# Reshaping an antibody against a TusA family sulfurtransferase

The target is a sulfurtransferase of the TusA family from Sulfolobales, and the sequence used here may be one domain of the protein. An antibody Fv is modelled against a site where a helix lies beside a strand and nearby loops.

Target sequence: MPQTFTLDLRGKSCDEFMVEISKVLVAMKPGDVLSLTADSDRILCTHQLLKNAPRYLFKGDVVGDHAEITIRRIR

Starting antibody: VH: QVQLQESGPGLVKPSQTLSLTCSFSGFSLSTSRIGVGWIRQPSGKGLEWLAYIDYKDKKDYNPSLKSRLTISKDTSKNQVSLKITSVTAADTAVYFCAREVNGIYFYWGQGTLVTVSS VL: DIQMTQSTSSLSASVGDRVTITCRASQRIGDFLAWYQQKPGKAVKLLIYYANVLKSGVPSRFSGSGSGTDYTLTISSLQQEDFATYFCQQTKNLPLTFGQGTKLEIK

Here is the predicted structure of the unmutated complex.
Amino acid sequence: MPQTFTLDLRGKSCDEFMVEISKVLVAMKPGDVLSLTADSDRILCTHQLLKNAPRYLFKGDVVGDHAEITIRRIR
Amino acid sequence: QVQLQESGPGLVKPSQTLSLTCSFSGFSLSTSRIGVGWIRQPSGKGLEWLAYIDYKDKKDYNPSLKSRLTISKDTSKNQVSLKITSVTAADTAVYFCAREVNGIYFYWGQGTLVTVSS
Amino acid sequence: DIQMTQSTSSLSASVGDRVTITCRASQRIGDFLAWYQQKPGKAVKLLIYYANVLKSGVPSRFSGSGSGTDYTLTISSLQQEDFATYFCQQTKNLPLTFGQGTKLEIK
Repeated sequence: MPQTFTLDLRGKSCDEFMVEISKVLVAMKPGDVLSLTADSDRILCTHQLLKNAPRYLFKGDVVGDHAEITIRRIR
Repeated sequence: QVQLQESGPGLVKPSQTLSLTCSFSGFSLSTSRIGVGWIRQPSGKGLEWLAYIDYKDKKDYNPSLKSRLTISKDTSKNQVSLKITSVTAADTAVYFCAREVNGIYFYWGQGTLVTVSS
Repeated sequence: DIQMTQSTSSLSASVGDRVTITCRASQRIGDFLAWYQQKPGKAVKLLIYYANVLKSGVPSRFSGSGSGTDYTLTISSLQQEDFATYFCQQTKNLPLTFGQGTKLEIK
């Protein structure tokens, strides 16, 4: 049964944001999802973190005053 | 939800100043860490980026039009404005405003047609 | 300035077809590329950013690929609602620039 992890990382710097995500990513299994609320400009940080980690895919949208980002572990 | 709506004069005579307003809802420039940009499209042609302004009042303009463009914001009204001076027929286009994050335009208005004609 | 070229101005396809639309940058832009869909009388929609990241709510039949200077947008099984003009945009350097568009016509 895939798990969904949830974090609210609004107000974090890009470095703090990437550290907090990484803690969850290492615990995820294939099929698991991390659902994030973050400041709108953290979409770039997410891309920077994951562009060389092909076992994760992310999608994102800028909603209201924040971003909603979903990271899925595929392998 | 995020919505943007352009308003403009519809018709402008050559040599006059074109004034456009983007009114938006569902976000605020003061708190959203984002910007708003203007893009135009002449009939049957491609998209041309004009300008943007961000939450910190950083402004950037297309250098090919920079001497004629002024972008400004009114954060309390959730509005961004664009002025284009000394218009010609080449400025006839549909004008869009759009919500910008990192050079990416996540949400666009419907566009407003501006015609420059004698 | 970075020029974005979409070599095909229009193409026709049938519902169910796999369609690819190409875009080339005049210099390396890495992953800093977005794809947009434009339908007459409607707001432009963002489909893909950073070359291959799907915006939330965009159907999974859309995908993007490429890096460096050559990029593609793929629709794996064309639907009736996919009739539109598609634009690429580089997001690396100012001025932001768009491809001239590819009009997709459905038979």

Numbering runs sequentially along each chain and follows no antibody scheme. Every structure here is predicted, and every binding outcome is inferred from those structures, with nothing measured.

At the start, heavy-chain CDR-H1 meets target D39, S40 and D65, while CDR-H3 covers target I43, D61 and V62. The light chain lies against I43, L44 and H47 on the target's helix and F58 through D61 on its strand. Each candidate is made from the best design so far, the current lead, and compared with it. Its swaps carry forward only if it becomes the lead.

## CDR-H1 and the neighbouring loops

The heavy-chain S32Y/I34Y form of the antibody is predicted to grip the target far less tightly. In the lead, heavy-chain S32 makes a backbone hydrogen bond to target S40 and rests against target D65, while heavy-chain I34 grazes that same serine. With both tyrosines, the antibody cannot be placed reliably. The rings may crowd this corner, though neither can be blamed alone.

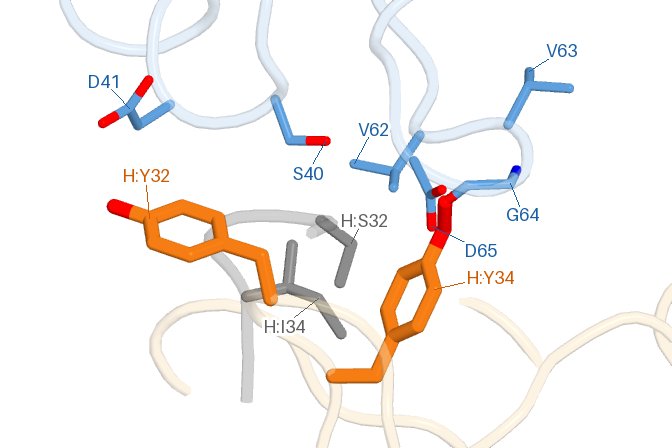
Heavy-chain S32Y/I34Y is shown near target S40, D41 and D65, with old side chains gray, new ones orange and target residues blue. Here and below, any dashes link polar atoms that lie close in one sampled model; the text counts only contacts that most of the models share.

Engineered into the current lead, heavy-chain D54N and light-chain F32Y leave predicted binding about the same. Heavy-chain position 54 has no consistent target contact as either residue. Light-chain F32 only brushes target L44, and the tyrosine finds no lasting partner in this candidate, so the starting design stays.

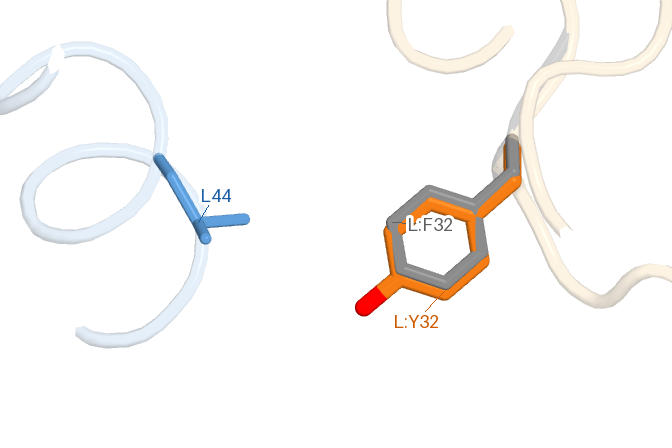
Light-chain F32Y is shown beside target L44.

Once heavy-chain F27Y/F106H is made, the antibody is expected to hold the target far more loosely, and its placement becomes uncertain. Heavy-chain F27 only skims target G64 and D65 in the lead, whereas heavy-chain F106 sits against target I43 and V62. A smaller, more polar histidine probably suits those hydrophobic side chains poorly, but the paired swaps leave the cause open.

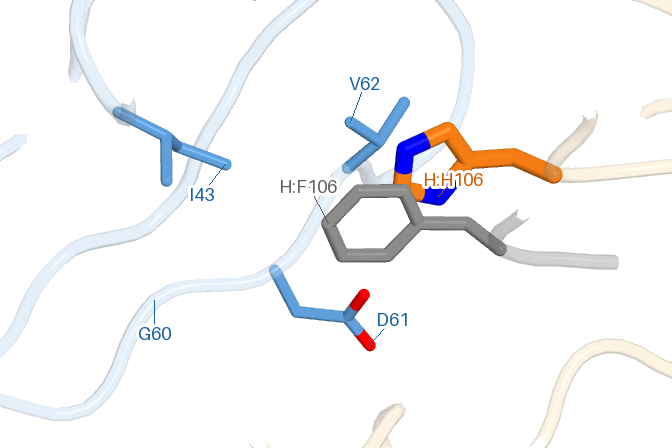
Heavy-chain F106H is shown among target I43, G60, D61 and V62.

As for heavy-chain T31S/S32R, the modelled antibody ends up binding about as well as before. Heavy-chain S31 retains a hydroxyl and the hydrogen bond to target D65, and heavy-chain R32 trades the serine's contacts for a salt bridge with target D39. Neighbouring contacts form, but some packing against the target's strand disappears, so gains and losses may cancel.

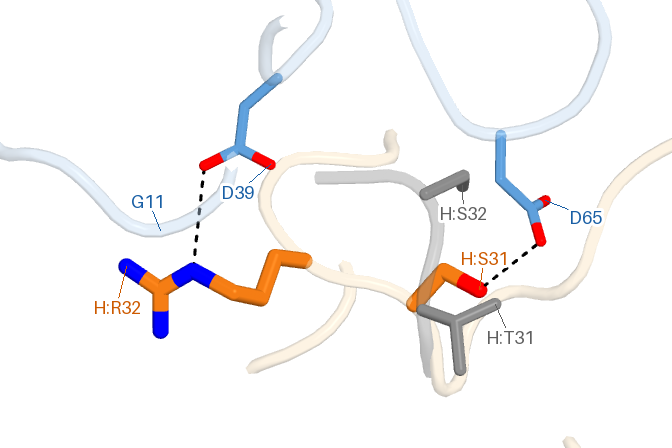
Heavy-chain T31S/S32R appears near target D39 and D65, with the old antibody laid onto the new pose.

## Along CDR-H3

The heavy-chain F106E form is computed to grip the target far less tightly. The ring that covers target I43 and V62 gives way to a carboxylate, and no dependable pose emerges. This single swap shows that the position matters in its own right. The likely reason is that glutamate both removes hydrophobic packing and is costly to bury away from water.

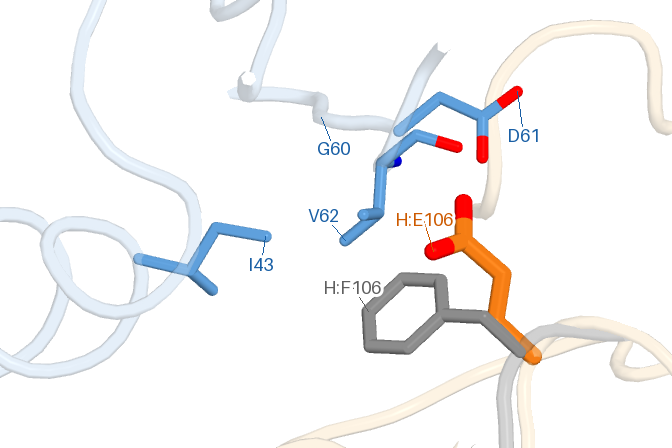
Heavy-chain F106E is laid onto the earlier design's pose, near target I43 and V62.

Introduced into the current lead, heavy-chain G103R tightens predicted binding, and this candidate becomes the lead. Neither glycine nor arginine keeps a contact with the target. The only gain is elsewhere, a hydrogen bond from light-chain S56 to the backbone of target G60. Replacing a flexible glycine might steady the loop, but the contacts give no direct explanation.

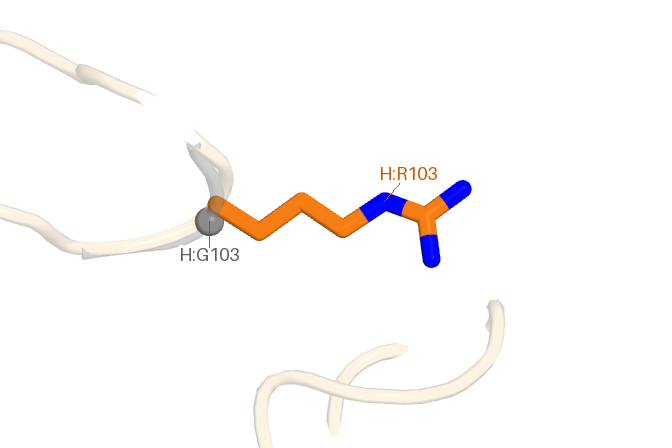
Heavy-chain G103R is shown with no target residue close enough to draw.

With heavy-chain I34V/Y107F, the antibody is expected to grip more loosely than the G103R lead. Heavy-chain position 34 grazes target S40 either way. Heavy-chain Y107 hydrogen-bonds to target D61 and leans on it, whereas phenylalanine rests on target V62, and light-chain S56 loses its hydrogen bonds to target G60. The missing hydroxyl is a plausible cause, though it is not tested alone.

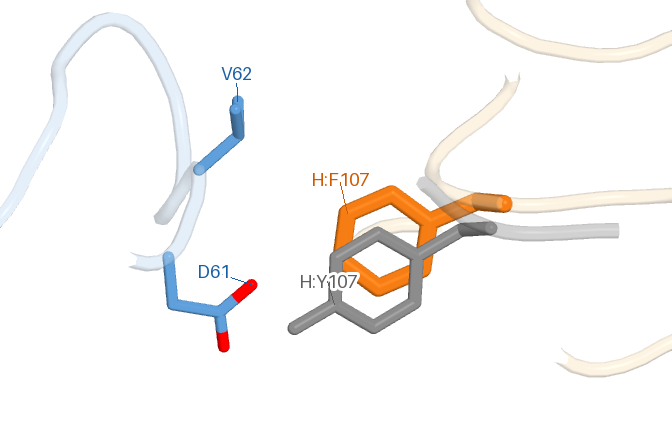
Heavy-chain Y107F is shown beside target D61 and V62.

As for heavy-chain V101D with light-chain L54E, predicted binding ends up far worse. Both positions keep their packing, on target V62 and K59 respectively. The aspartate even adds a hydrogen bond to target S40, and the glutamate a salt bridge to target K59. However, backbone hydrogen bonds vanish between heavy-chain S28 and target D65, and between light-chain S56 and target G60. Those losses, or a charge placed against hydrophobic valine, may outweigh the new polar pairs.

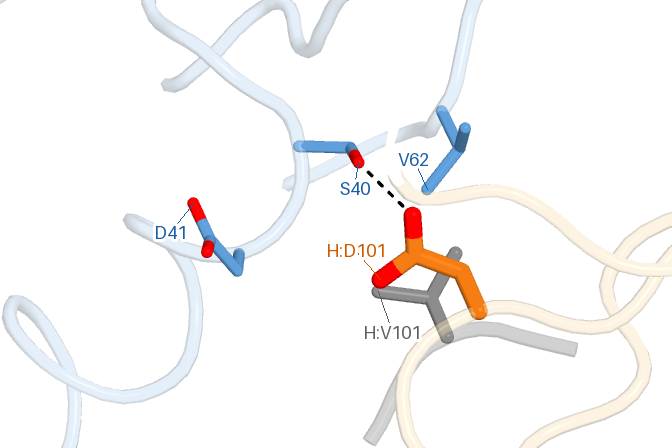
Heavy-chain V101D is shown with target S40, D41 and V62.

## CDR-L2 and the heavy-chain loops across the site

The light-chain V53T form is predicted to grip about as tightly as the lead. Threonine has nearly the same branched shape as valine and lies against target F58 as valine does, which may be why its hydroxyl is tolerated. Heavy-chain N102 picks up contact with target L44, without evident benefit.

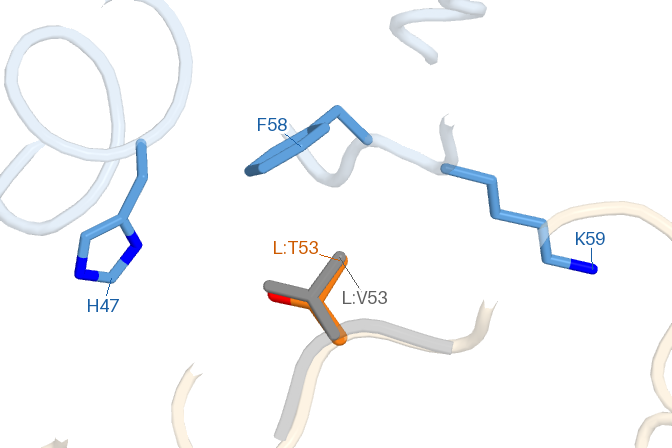
Light-chain V53T is shown near target H47, F58 and K59.

Built into the current lead, heavy-chain S32T and light-chain L54Y loosen modelled binding. The threonine stays against target D65 but lacks the serine's backbone hydrogen bond to target S40. The tyrosine only skims target K59 and G60, where leucine rested on the lysine. Light-chain S56 also loses its hydrogen bonds to target G60. From this candidate alone, either swap could be responsible.

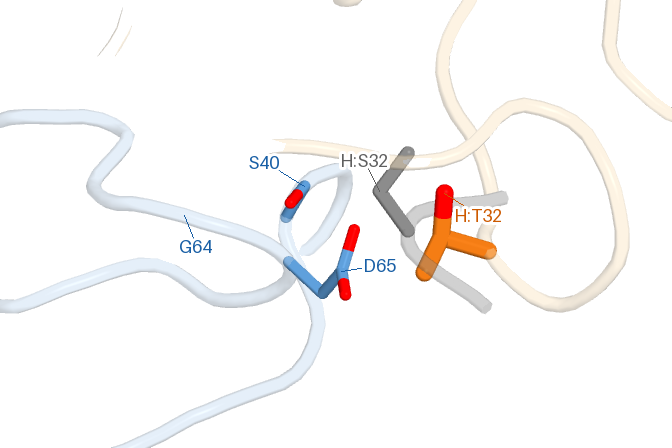
Heavy-chain S32T is shown with target S40, G64 and D65.

Once light-chain L54Y is made by itself, the antibody is expected to grip about as tightly as the lead does. Packing on target K59 gives way to a hydrogen bond between the tyrosine's backbone and that of target G60, perhaps offsetting the bonds light-chain S56 loses there. The previous decline therefore points to heavy-chain S32T, alone or in combination with the tyrosine.

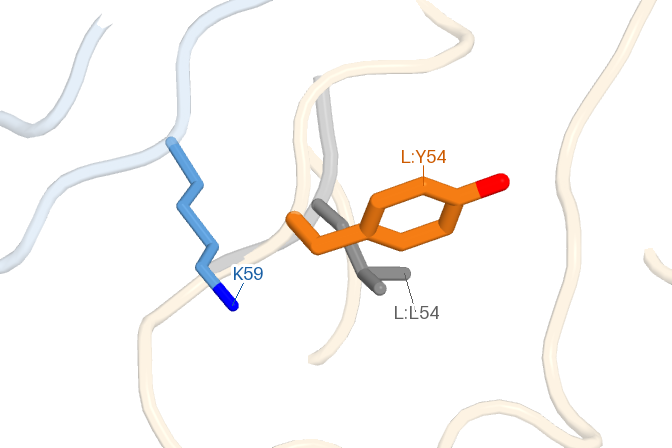
Light-chain L54Y is shown beside target K59.

With heavy-chain F106Y and light-chain D31L, the antibody ends up binding far worse in the prediction and has no trustworthy pose. The first swap adds a hydroxyl to the ring that meets target I43 and V62. The second removes a carboxylate from the residue that hydrogen-bonds to target H47. Either could be a mismatch in polarity, so this does not establish how the tyrosine would fare alone.

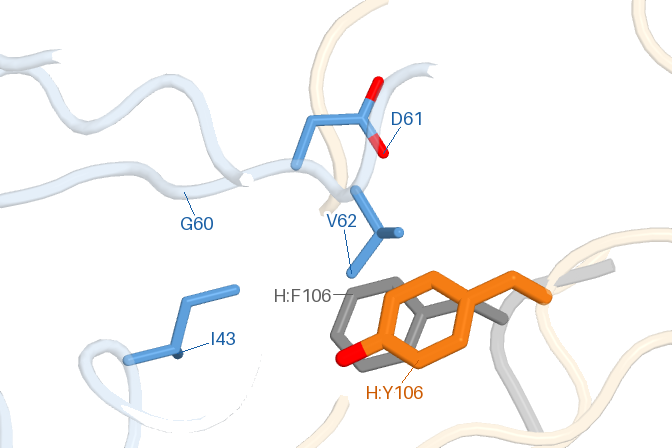
Heavy-chain F106Y is shown among target I43, G60, D61 and V62.

The form carrying heavy-chain T31S and light-chain L54D is predicted to grip more tightly, and both swaps join G103R in the lead. Heavy-chain position 31 goes from hydrogen bonding with target D65 to resting against it. Light-chain D54 lies on target K59, as leucine did. An acid near a lysine could be favorable, but no salt bridge appears and light-chain S56 loses a hydrogen bond, so the contacts leave the gain unexplained.

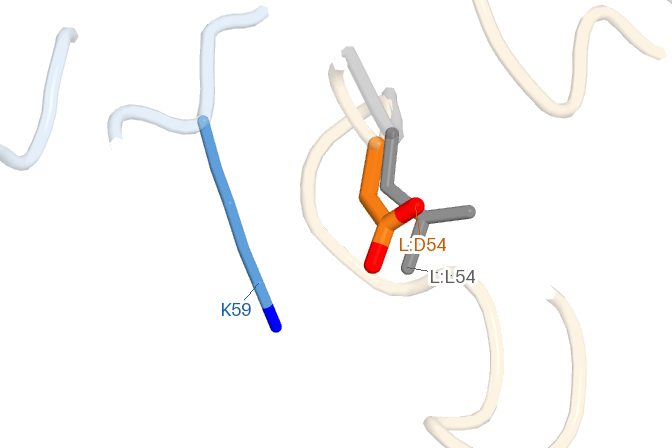
Light-chain L54D is shown next to target K59.

Engineered into this lead, heavy-chain I34L and light-chain Y50V greatly loosen computed binding. The leucine makes fuller contact with target S40 than isoleucine does. Light-chain Y50, however, spans target I43, L44 and H47, and valine reaches only the histidine. Losing that broad cover over the helix is the likelier cause, although the swaps are not separated.

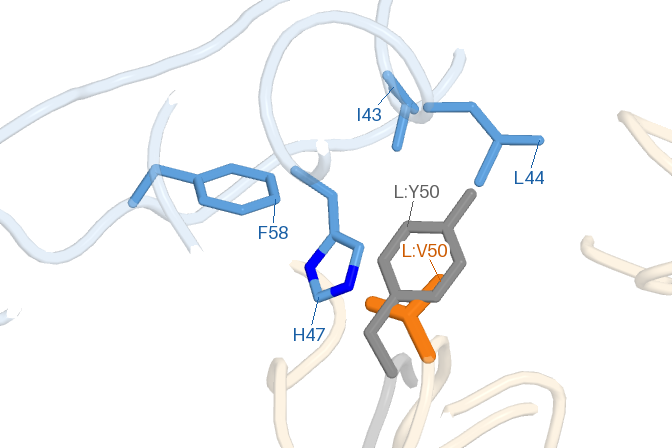
Light-chain Y50V is shown with target I43, L44, H47 and F58.

Once heavy-chain E100A and light-chain D54L are made, the expected grip is about the same as the lead's. Heavy-chain position 100 has no regular target partner before or after, and the restored leucine only brushes target K59 and G60. The lead keeps its aspartate, but the result cautions against crediting that residue alone for the earlier gain.

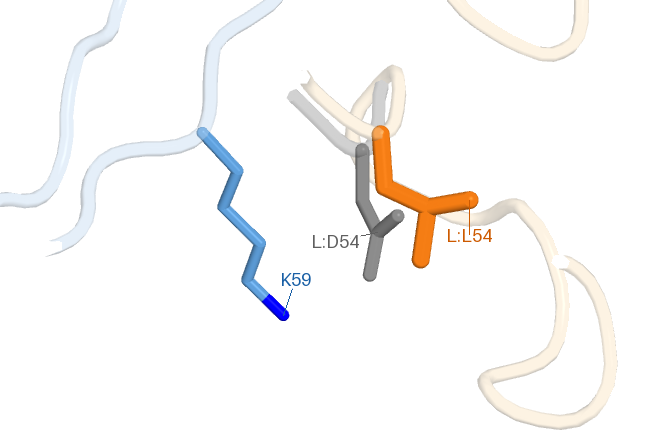
Light-chain D54L is shown alongside target K59.

## CDR-H1 and CDR-L1 around the helix

As for heavy-chain I34E with light-chain F32Y, the antibody ends up with better predicted binding and becomes the lead. The tyrosine hydrogen-bonds to target Q48, where phenylalanine had no stable contact. The glutamate replaces a faint touch on target S40 with a seemingly unfavorable approach to target D41, another acid. Yet heavy-chain S32, R33 and Y107 gain hydrogen bonds to target D65, S40 and V62 respectively, while heavy-chain R99 lets go of target V62 and G64. Light-chain F32Y appeared earlier in a neutral pair, so the benefit may depend on this wider rearrangement.

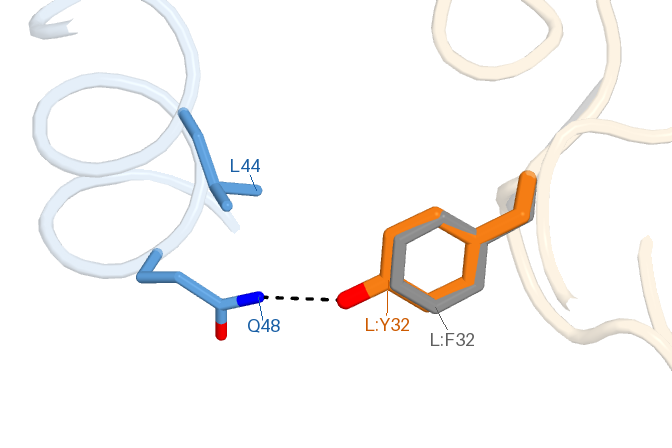
Light-chain F32Y is shown with target L44 and Q48.

The heavy-chain S32R/R33K form is predicted to grip far less tightly. Heavy-chain position 32 loses its hydrogen bond to target D65. The lysine preserves the salt bridge that heavy-chain R33 makes with target D41, but not its packing on target D39 or its backbone hydrogen bond to target S40. Since heavy-chain S32R was tolerated in an earlier pair, the lysine or the changed surroundings may be responsible.

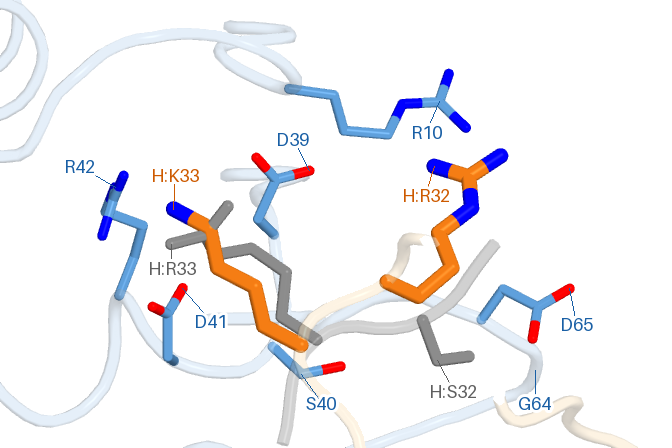
Heavy-chain S32R/R33K is shown near target D39, S40, D41, R42 and D65.

## The interface as a whole

The best design carries heavy-chain T31S/I34E/G103R and light-chain F32Y/L54D. It is predicted to bind far better than the starting antibody, and its interface is modelled with confidence.

Final antibody: VH: QVQLQESGPGLVKPSQTLSLTCSFSGFSLSSSREGVGWIRQPSGKGLEWLAYIDYKDKKDYNPSLKSRLTISKDTSKNQVSLKITSVTAADTAVYFCAREVNRIYFYWGQGTLVTVSS VL: DIQMTQSTSSLSASVGDRVTITCRASQRIGDYLAWYQQKPGKAVKLLIYYANVDKSGVPSRFSGSGSGTDYTLTISSLQQEDFATYFCQQTKNLPLTFGQGTKLEIK

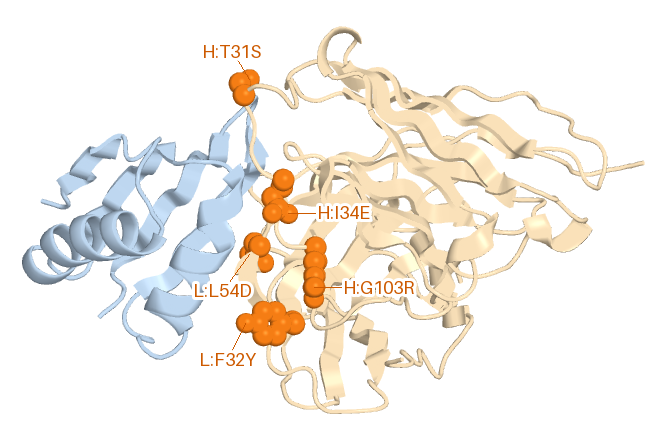
The final complex shows the target in pale blue and the antibody in pale orange, with side chains that differ from the start as orange spheres.

Against this target, the predictions favor aromatic cover over the hydrophobic patch between helix and strand. Heavy-chain F106 lies on target I43 and V62, while light-chain Y49 and Y50 together cover target I43, L44, H47 and F58. Of these, only the phenylalanine is supported by a single swap.

Around that patch they favor hydrogen bonding. Tyrosines at heavy-chain 107 and light-chain 32 reach target D61 and Q48, and small serines at heavy-chain 31 and 32 meet target D65. Heavy-chain R33 and light-chain K55 supply positive partners for target D41 and D61. Heavy-chain R103 helps without a steady contact, and heavy-chain E34 is favored in company with light-chain Y32. Light-chain positions 53 and 54 tolerate more variety.

The predictions argue most clearly against an acid at heavy-chain 106. With less certainty, because the swaps come in pairs, they also disfavor polar rings there, an acid at heavy-chain 101, a small residue at light-chain 50, loss of the heavy-chain Y107 hydroxyl, and tyrosines at heavy-chain 32 and 34 together. Even conservative changes to heavy-chain S32 and R33 deserve caution, since keeping a hydroxyl or a charge does not ensure that the surrounding hydrogen bonds survive.